Designing a minibinder against a cyanobacterial DUF1823 protein

This site posed a problem of mixed chemistry. Arginines and lysines lay close to exposed aliphatic and aromatic side chains, so a partner had to cover nonpolar surface without stranding charges away from water. The target was a DUF1823 domain-containing protein from Cyanobacteriota, and the binder was a helical miniprotein of 91 residues. All structures and binding outcomes here were predictions, with no measurements behind them.

Target sequence: MGITITDELLWAILKDELSDAEANALVWQALGYVWDEAQSCWKTDLVAPEWRQDYPEPPDFIASRPATVKLTRSIPAPYKQLLKEELGFAGYSINELVPRKTRRATMTNWLLAYRRSQQD

Starting binder: DEEEKKELKKVEKKVKKLLKKLVKDKKLSPEEVVEEIIEIIKEVSKKSAEYIVTVIKKFYEEYAGDKDMYELYDLLEFFTGGPPPFYLLFV

The two are predicted to dock like this:
């Protein structure tokens, strides 16, 4: 699956320049979810068994805390701080710390970890 | 001060309850606990926020080796941009 995850795209998520729907779609695509227009359903052939078992349809990672928790836990331990280490993300001020922003930051770090894994 | 002392006790009780649900009961995820701790920090004095850090640190030391406790620390560092305990002082 050949999505291109640029630093510009990742910062667009962090800066709220990408919508929730657009951010979700990137993670869905990276996980392997494909919308089948002809059958009006999600194809999960490329999705890992542990994801398709819990989510036969892709979840809203911003609205669903259980989905965000699973996503967070799927980030490999060496990559937990990758946004800070590679992009210089300095975290949020206390007034900015709301679930929508923190879940979008998790999705951003997950996407960066995904990009890193594609480069191996 | 009596009002300040009451707030510290309330805060300690709330935070300990969350941390016990994380490490003892395994009923809350680290993500859920982080979100709750952040909400508490937003509503209390800076002194009480600093005290929350000491309560979390005590649990971290008491439950050394607990994966969920380590993950809680990682998330707090990730969202606030600093290693414990300093990031809770920059509000």
């Amino acid at each position: 699956m050949g999505i291109t995850i640029t630093d510009e795209l990742l910062w667009a998520i962090l800066k709220d320049e990408l919508s929730d729907a657009e951010a979700n779609a990137l993670v869905w695509q990276a996980l392997g979810y494909v919308w089948d227009e002809a059958q009006s359903c999600w194809k999960t052939d490329l999705v890992a068994p542990e994801w398709r078992q819990d989510y036969p349809e892709p979840p809203d990672f911003i609205a669903s805390r259980p989905a965000t928790v699973k996503l967070t836990r799927s980030i490999p331990a060496p990559y937990k701080q990758l946004l800070k280490e590679e992009l210089g993300f300095a975290g949020y001020s206390i007034n900015e710390l709301v679930p929508r922003k923190t879940r979008r930051a998790t999705m951003t770090n997950w996407l960066l970890a995904y990009r890193r894994s594609q480069q191996d | 001060d009596e009002e300040e002392k009451k707030e510290l006790k309330k805060v300690e009780k709330k935070v300990k309850k969350l941390l016990k649900k994380l490490v003892k009961d395994k009923k809350l995820s680290p993500e859920e606990v982080v979100e709750e701790i952040i909400e508490i920090i937003k509503e209390v004095s800076k002194k009480s926020a600093e005290y929350i850090v000491t309560v979390i640190k005590k649990f971290y030391e008491e439950y050394a080796g607990d994966k969920d406790m380590y993950e809680l620390y990682d998330l707090l560092e990730f969202f606030t941009g600093g290693p414990p305990p300093f990031y809770l002082l920059f509000v």

Substitutions always refer to the binder, and each candidate was built on the best design so far and compared with it.

The first candidate was F79→H, in helix 4. The phenylalanine lay against target T102 and made a backbone-to-backbone hydrogen bond with target Y92. When the histidine was modeled, the complex was destabilized. No reliable pose emerged, so it was only an inference that a more polar ring suited this spot poorly. The starting design was retained.

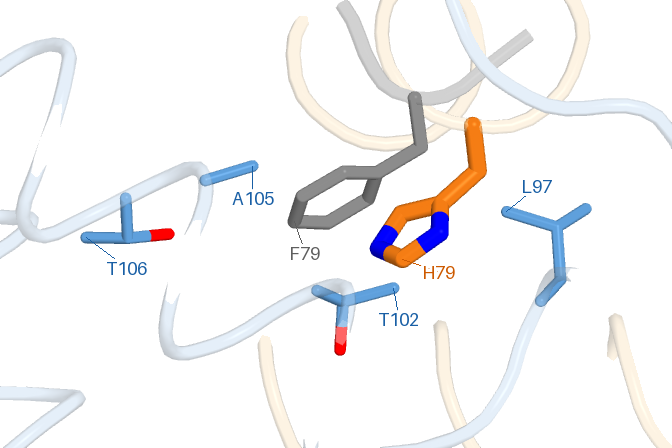
F79→H laid onto the earlier pose near target L97, T102, A105 and T106, with the old side chain gray, the new one orange and target residues blue. Each close-up shows one of several predicted models, with close polar atoms joined by dashes; the text goes by what most predictions agree on, which may be fewer bonds.

G81→S changed a loop glycine that only grazed target K84, A90 and G91. With serine, predicted binding improved, and this became the best design so far. The serine itself just brushed target K84, A90 and Y92. Elsewhere, binder E31 moved its packing from target T72 to T68, binder D74 met target K80, and binder E77 exchanged its salt bridge to target K84 for a backbone hydrogen bond. Serine may have restricted a flexible loop and let the interface settle differently.

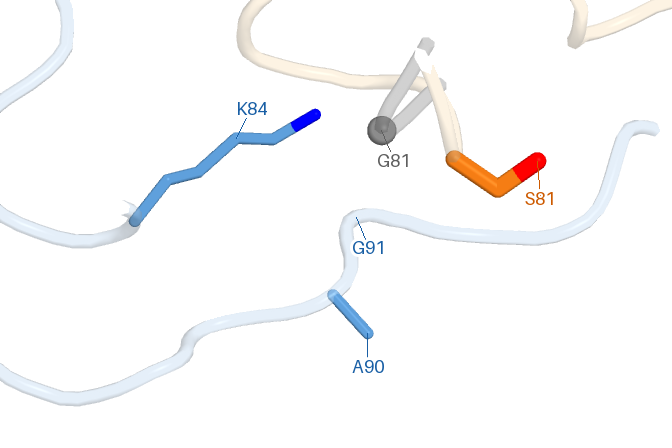
G81→S beside target K84, A90 and G91.

E35→K reversed the charge of a helix 2 glutamate that formed salt bridges with target R65 and R103. With this lysine included, the binder was expected to fall far short of the best design so far. The variant could not be placed with confidence and was dropped. Repulsion between the lysine and the two arginines was the likely cause.

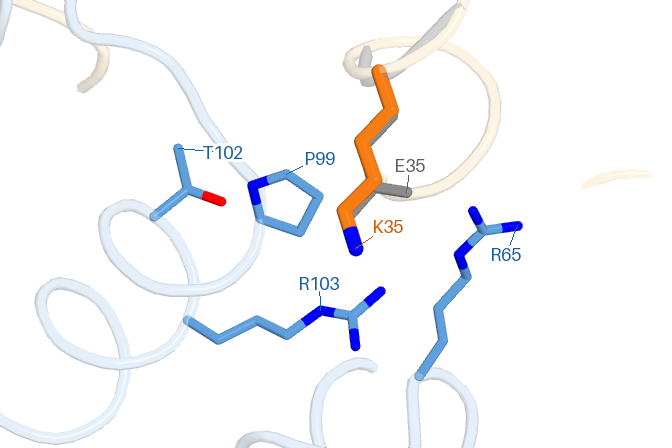
E35→K laid onto the earlier pose, with target R65, P99, T102 and R103.

Next came S29→E + K42→S + F78→L. Binder S29 had rested on target V69, binder K42 had touched target I94 and hydrogen-bonded to the backbone of target L97, and binder F78 had sat among target L83, F89, A105 and N109. Given all three substitutions, the binder was predicted to bind far better, and they were carried forward.

The pose shifted. The new glutamate formed a salt bridge with target R73, the serine lay against target V98, and the leucine contacted target Q81 and L83. Binder E31 now packed against target T72 and R73, and binder E32 moved from target R65 to V69. An added charge pair and two smaller side chains may have allowed a better seating, but no single substitution could be credited.

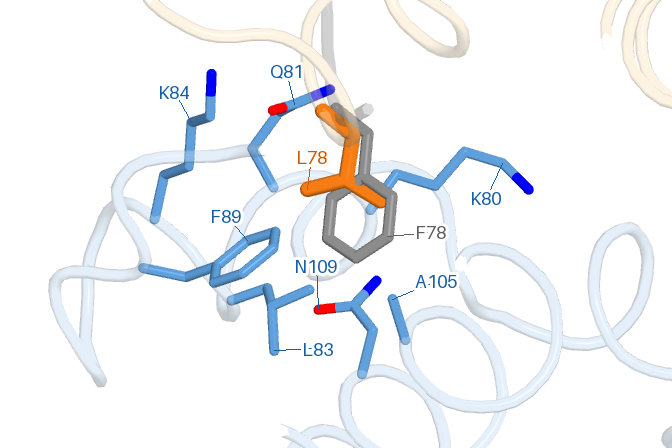
F78→L among target K80, Q81, L83, K84, F89, A105 and N109.

E35→D + I38→L + E39→K altered one face of helix 2. Binder E35 had paired with target R103, binder E39 with target R65, and binder I38 had nestled against target L97, V98, P99 and T102. The computed effect was a large drop in target engagement, and the set was discarded. There was no trustworthy pose to inspect. A shorter acid, a differently branched hydrophobe and a lysine facing arginine could each have contributed.

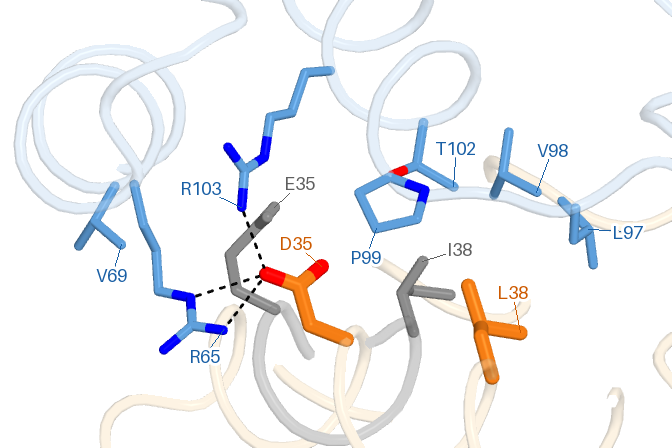
I38→L and E35→D with target R65, V69, L97, V98, P99, T102 and R103.

In E35→G + E50→Q + L78→Q, the first residue had contacted target R65, T68 and R103, the second had skimmed target I94, and the third had leaned on target Q81 and L83. This variant was predicted to engage the target far less strongly and was not kept. Glycine barely reached target R65, binder Q50 had no stable contact, and binder Q78 made only glancing ones. Losing both a salt bridge and nonpolar packing was a plausible explanation, though their shares could not be separated.

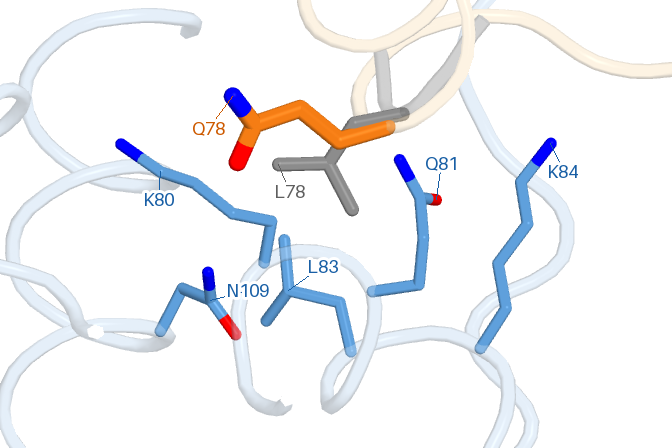
L78→Q with target K80, Q81, L83, K84 and N109.

K47→G + P84→E + L88→P involved one residue in helix 3 and two in the terminal loop, none in steady contact with the target. When these were modeled, the stability of the complex was essentially unaffected, and they were not adopted. The replacements also stayed off the target, which probably explained why such drastic chemistry mattered so little.

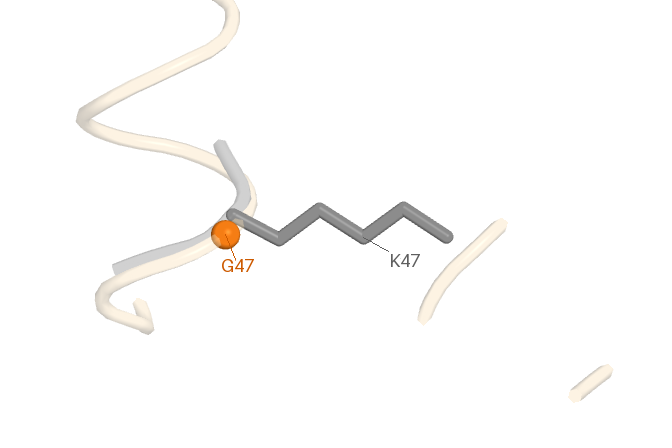
K47→G, with no target residue close enough to draw.

D74→Q replaced a helix 4 aspartate that packed against target Q81 and made hydrogen bonds to it, one involving backbone. With glutamine, predicted binding held steady, so the aspartate stayed. Only the backbone hydrogen bond survived, suggesting that the other contacts added little.

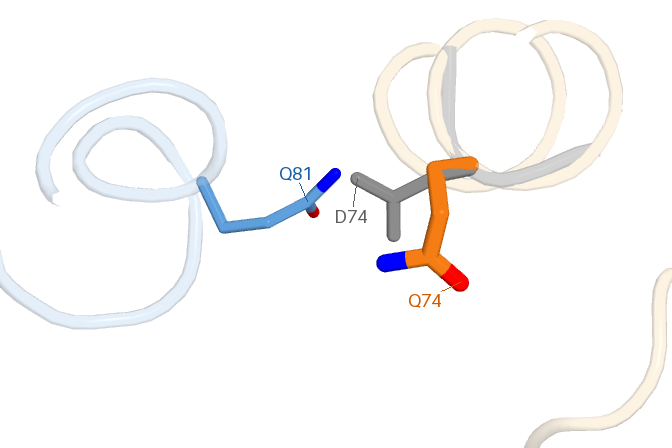
D74→Q next to target Q81.

F79→H was then tried in the shifted pose, where the phenylalanine touched target T102 and A105 and still bonded to the backbone of target Y92. Carrying histidine, the binder was expected to underperform the best design so far, and it was set aside. The backbone bond and the contact with target T102 persisted, but that with A105 went, and binder I38 lost target L97. A polar imidazole probably made a poor occupant of this largely nonpolar recess.

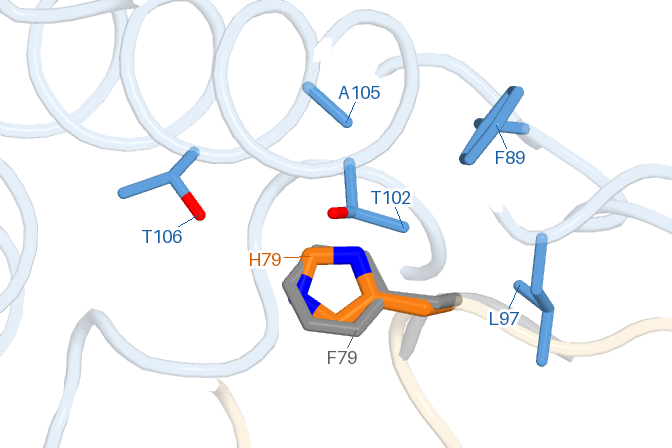
F79→H with target F89, L97, T102, A105 and T106.

T80→I changed a loop threonine that lay on target L97 and had a backbone hydrogen bond to target K84. Given isoleucine, the binder was predicted to bind no differently, and threonine was retained. The packing remained while the hydrogen bond disappeared. Either that bond was worth little or the extra nonpolar surface offset its loss.

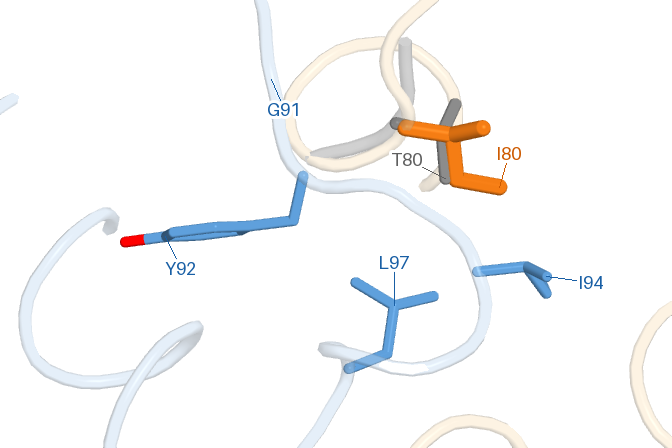
T80→I near target G91, Y92, I94 and L97.

A49→G removed a helix 3 methyl group from a residue in marginal contact with target I94. Computed engagement was comparable to that of the best design so far, which stood. Glycine still grazed target I94, although binder I41 stopped packing against it. This edge of the interface seemed to tolerate some loosening.

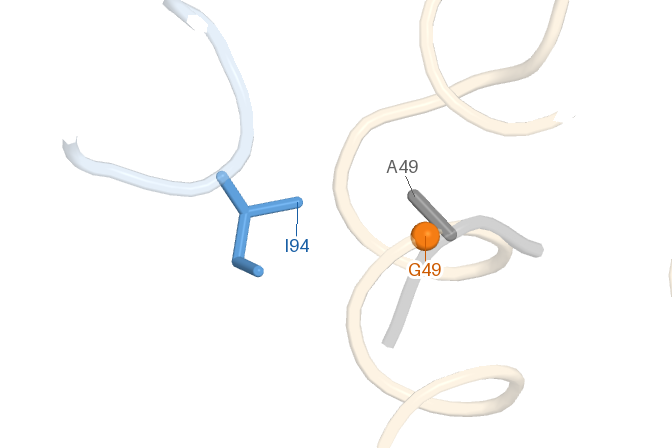
A49→G beside target I94.

I38→Y put an aromatic ring where isoleucine had fitted against target L97, V98, P99 and T102. The tyrosine variant engaged the target far less strongly in the prediction and was rejected. Of those four partners it kept only T102, and new contacts from binder F79 to target L83 and T106 did not compensate. The ring was probably too bulky for a patch that accommodated a compact, branched side chain.

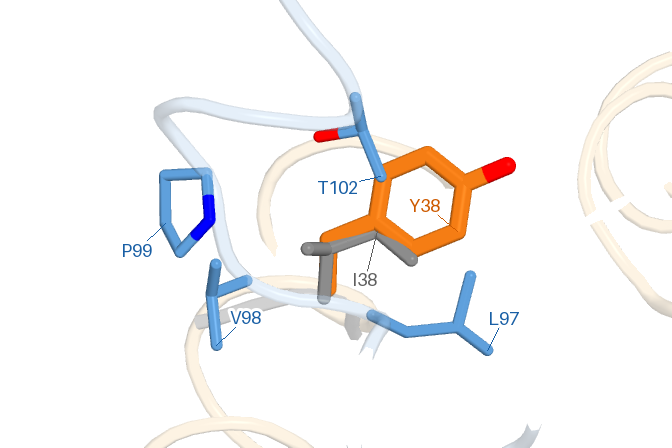
I38→Y with target L97, V98, P99 and T102.

E50→L exchanged a glutamate that scarcely reached target I94 for a hydrophobe. When leucine was modeled, the complex was about as stable as before, and the substitution was not taken up. Leucine did pack against target I94, but a contact at the rim may have buried too little surface to matter.

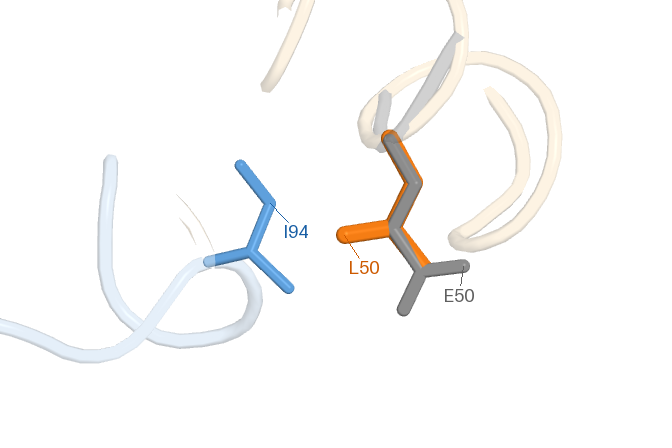
E50→L beside target I94.

I41→M + V53→P + E77→D spanned three helices. The isoleucine had covered target I94 and L97, the valine had brushed target I94, and the glutamate had a backbone hydrogen bond to target K84. With all three, predicted binding stayed level, and none was kept. Methionine held only target I94, proline still brushed it, and aspartate preserved the backbone bond, while binder E50 gained a hydrogen bond to target N95. Proline usually strains a helix, and the contacts did not explain why it was tolerated.

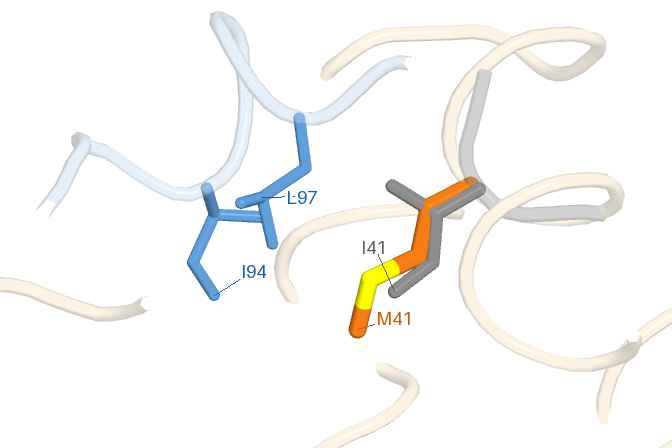
I41→M with target I94 and L97.

E29→D shortened the loop acid that lay along target R73 and formed a salt bridge with it. With aspartate included, the binder was expected to track the best design so far closely, so glutamate remained. The salt bridge survived, and binder E32 left target V69 to pair with R73 as well. Side-chain length apparently mattered little while the charge pairing held.

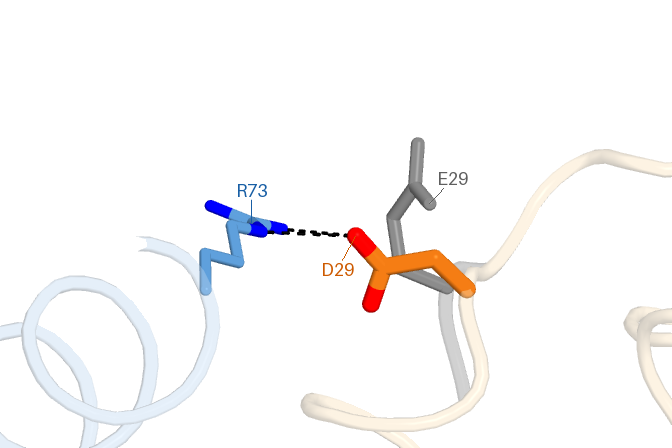
E29→D facing target R73.

E39→Q neutralized a helix 2 glutamate paired with target R65. Given the amide, the binder was predicted to bind much as before, and the change was left out. Glutamine only skimmed target R65 and P99. The lost salt bridge may have been dispensable because binder E36 also paired with that arginine in the parent design.

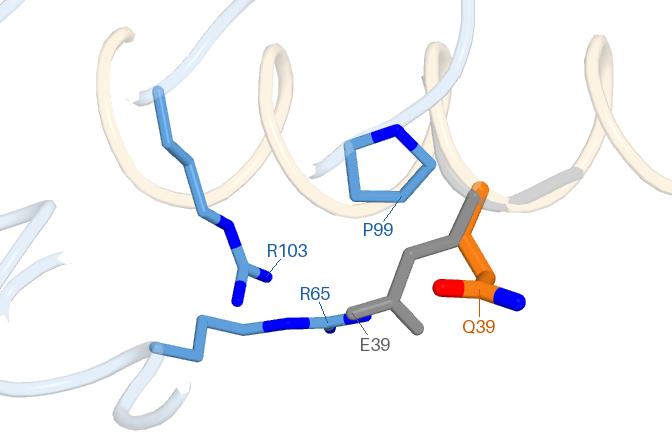
E39→Q near target R65, P99 and R103.

E71→S changed a helix 4 glutamate that had paired with target R73 in the starting design but no longer had a steady partner. The computed effect on engagement was negligible, and glutamate stayed. Serine made no lasting contact either, consistent with a position now outside the interface.

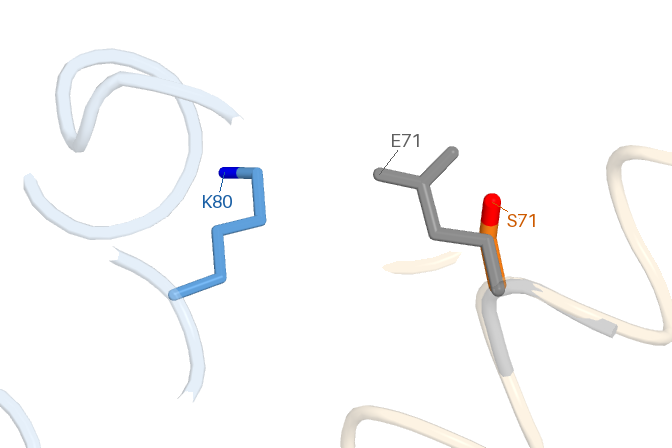
E71→S with target K80.

F79→L replaced the ring lying against target T102 and A105 with an aliphatic side chain. The leucine variant was predicted to engage the target about as strongly as the best design so far and did not displace it. It kept target T102 and the backbone bond to target Y92, although binder K46 lost target N95 and binder D74 lost part of its hold on target Q81. Since leucine and histidine both gave up target A105, polarity seemed a better explanation of the histidine result than that missing contact.

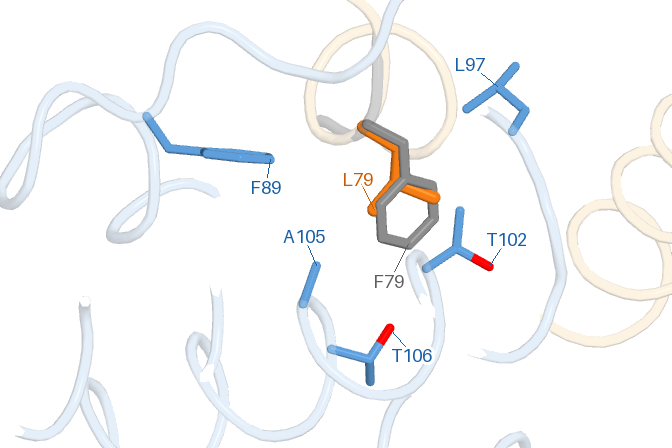
F79→L with target F89, L97, T102, A105 and T106.

The best design overall carried S29→E + K42→S + F78→L + G81→S. It was predicted to bind far better than the starting design, and its interface was modeled with confidence.

Final binder: DEEEKKELKKVEKKVKKLLKKLVKDKKLEPEEVVEEIIEIISEVSKKSAEYIVTVIKKFYEEYAGDKDMYELYDLLELFTSGPPPFYLLFV

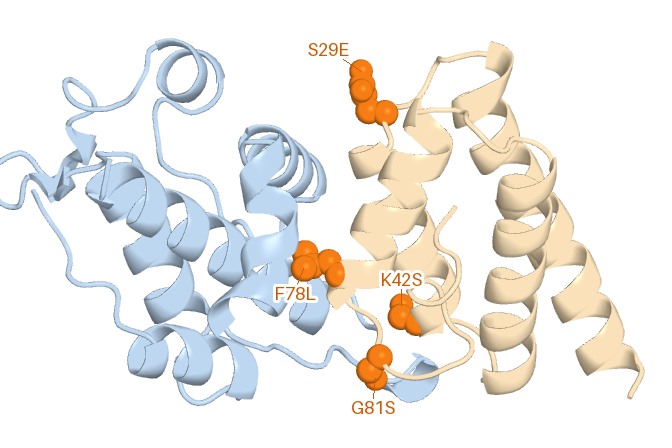
The whole final complex, with the target pale blue, the binder pale orange and the side chains that differ from the start as orange spheres.

The predictions favored an acidic face on and just before binder helix 2, opposite target R65, R73 and R103. Binder E35 looked central, since every candidate that changed it fared far worse, although only lysine was tested alone. Position 29 accepted either acid, and position 39 tolerated a neutral amide. Beside these charges, binder position 38 favored compact isoleucine against target L97, V98, P99 and T102.

On binder helix 4, the predictions favored a nonpolar residue at 79, either phenylalanine or leucine, with its backbone bonded to target Y92. Serine was preferred to glycine at 81 and also bonded to that target backbone in the final model. Leucine at 78 and serine at 42 belonged to the favored combination without being tested separately. The things to avoid were a positive charge at 35, a bulky ring at 38, histidine at 79 and, less certainly, a polar residue at 78. Extra hydrophobic contact with target I94 and changes away from the interface brought no predicted gain.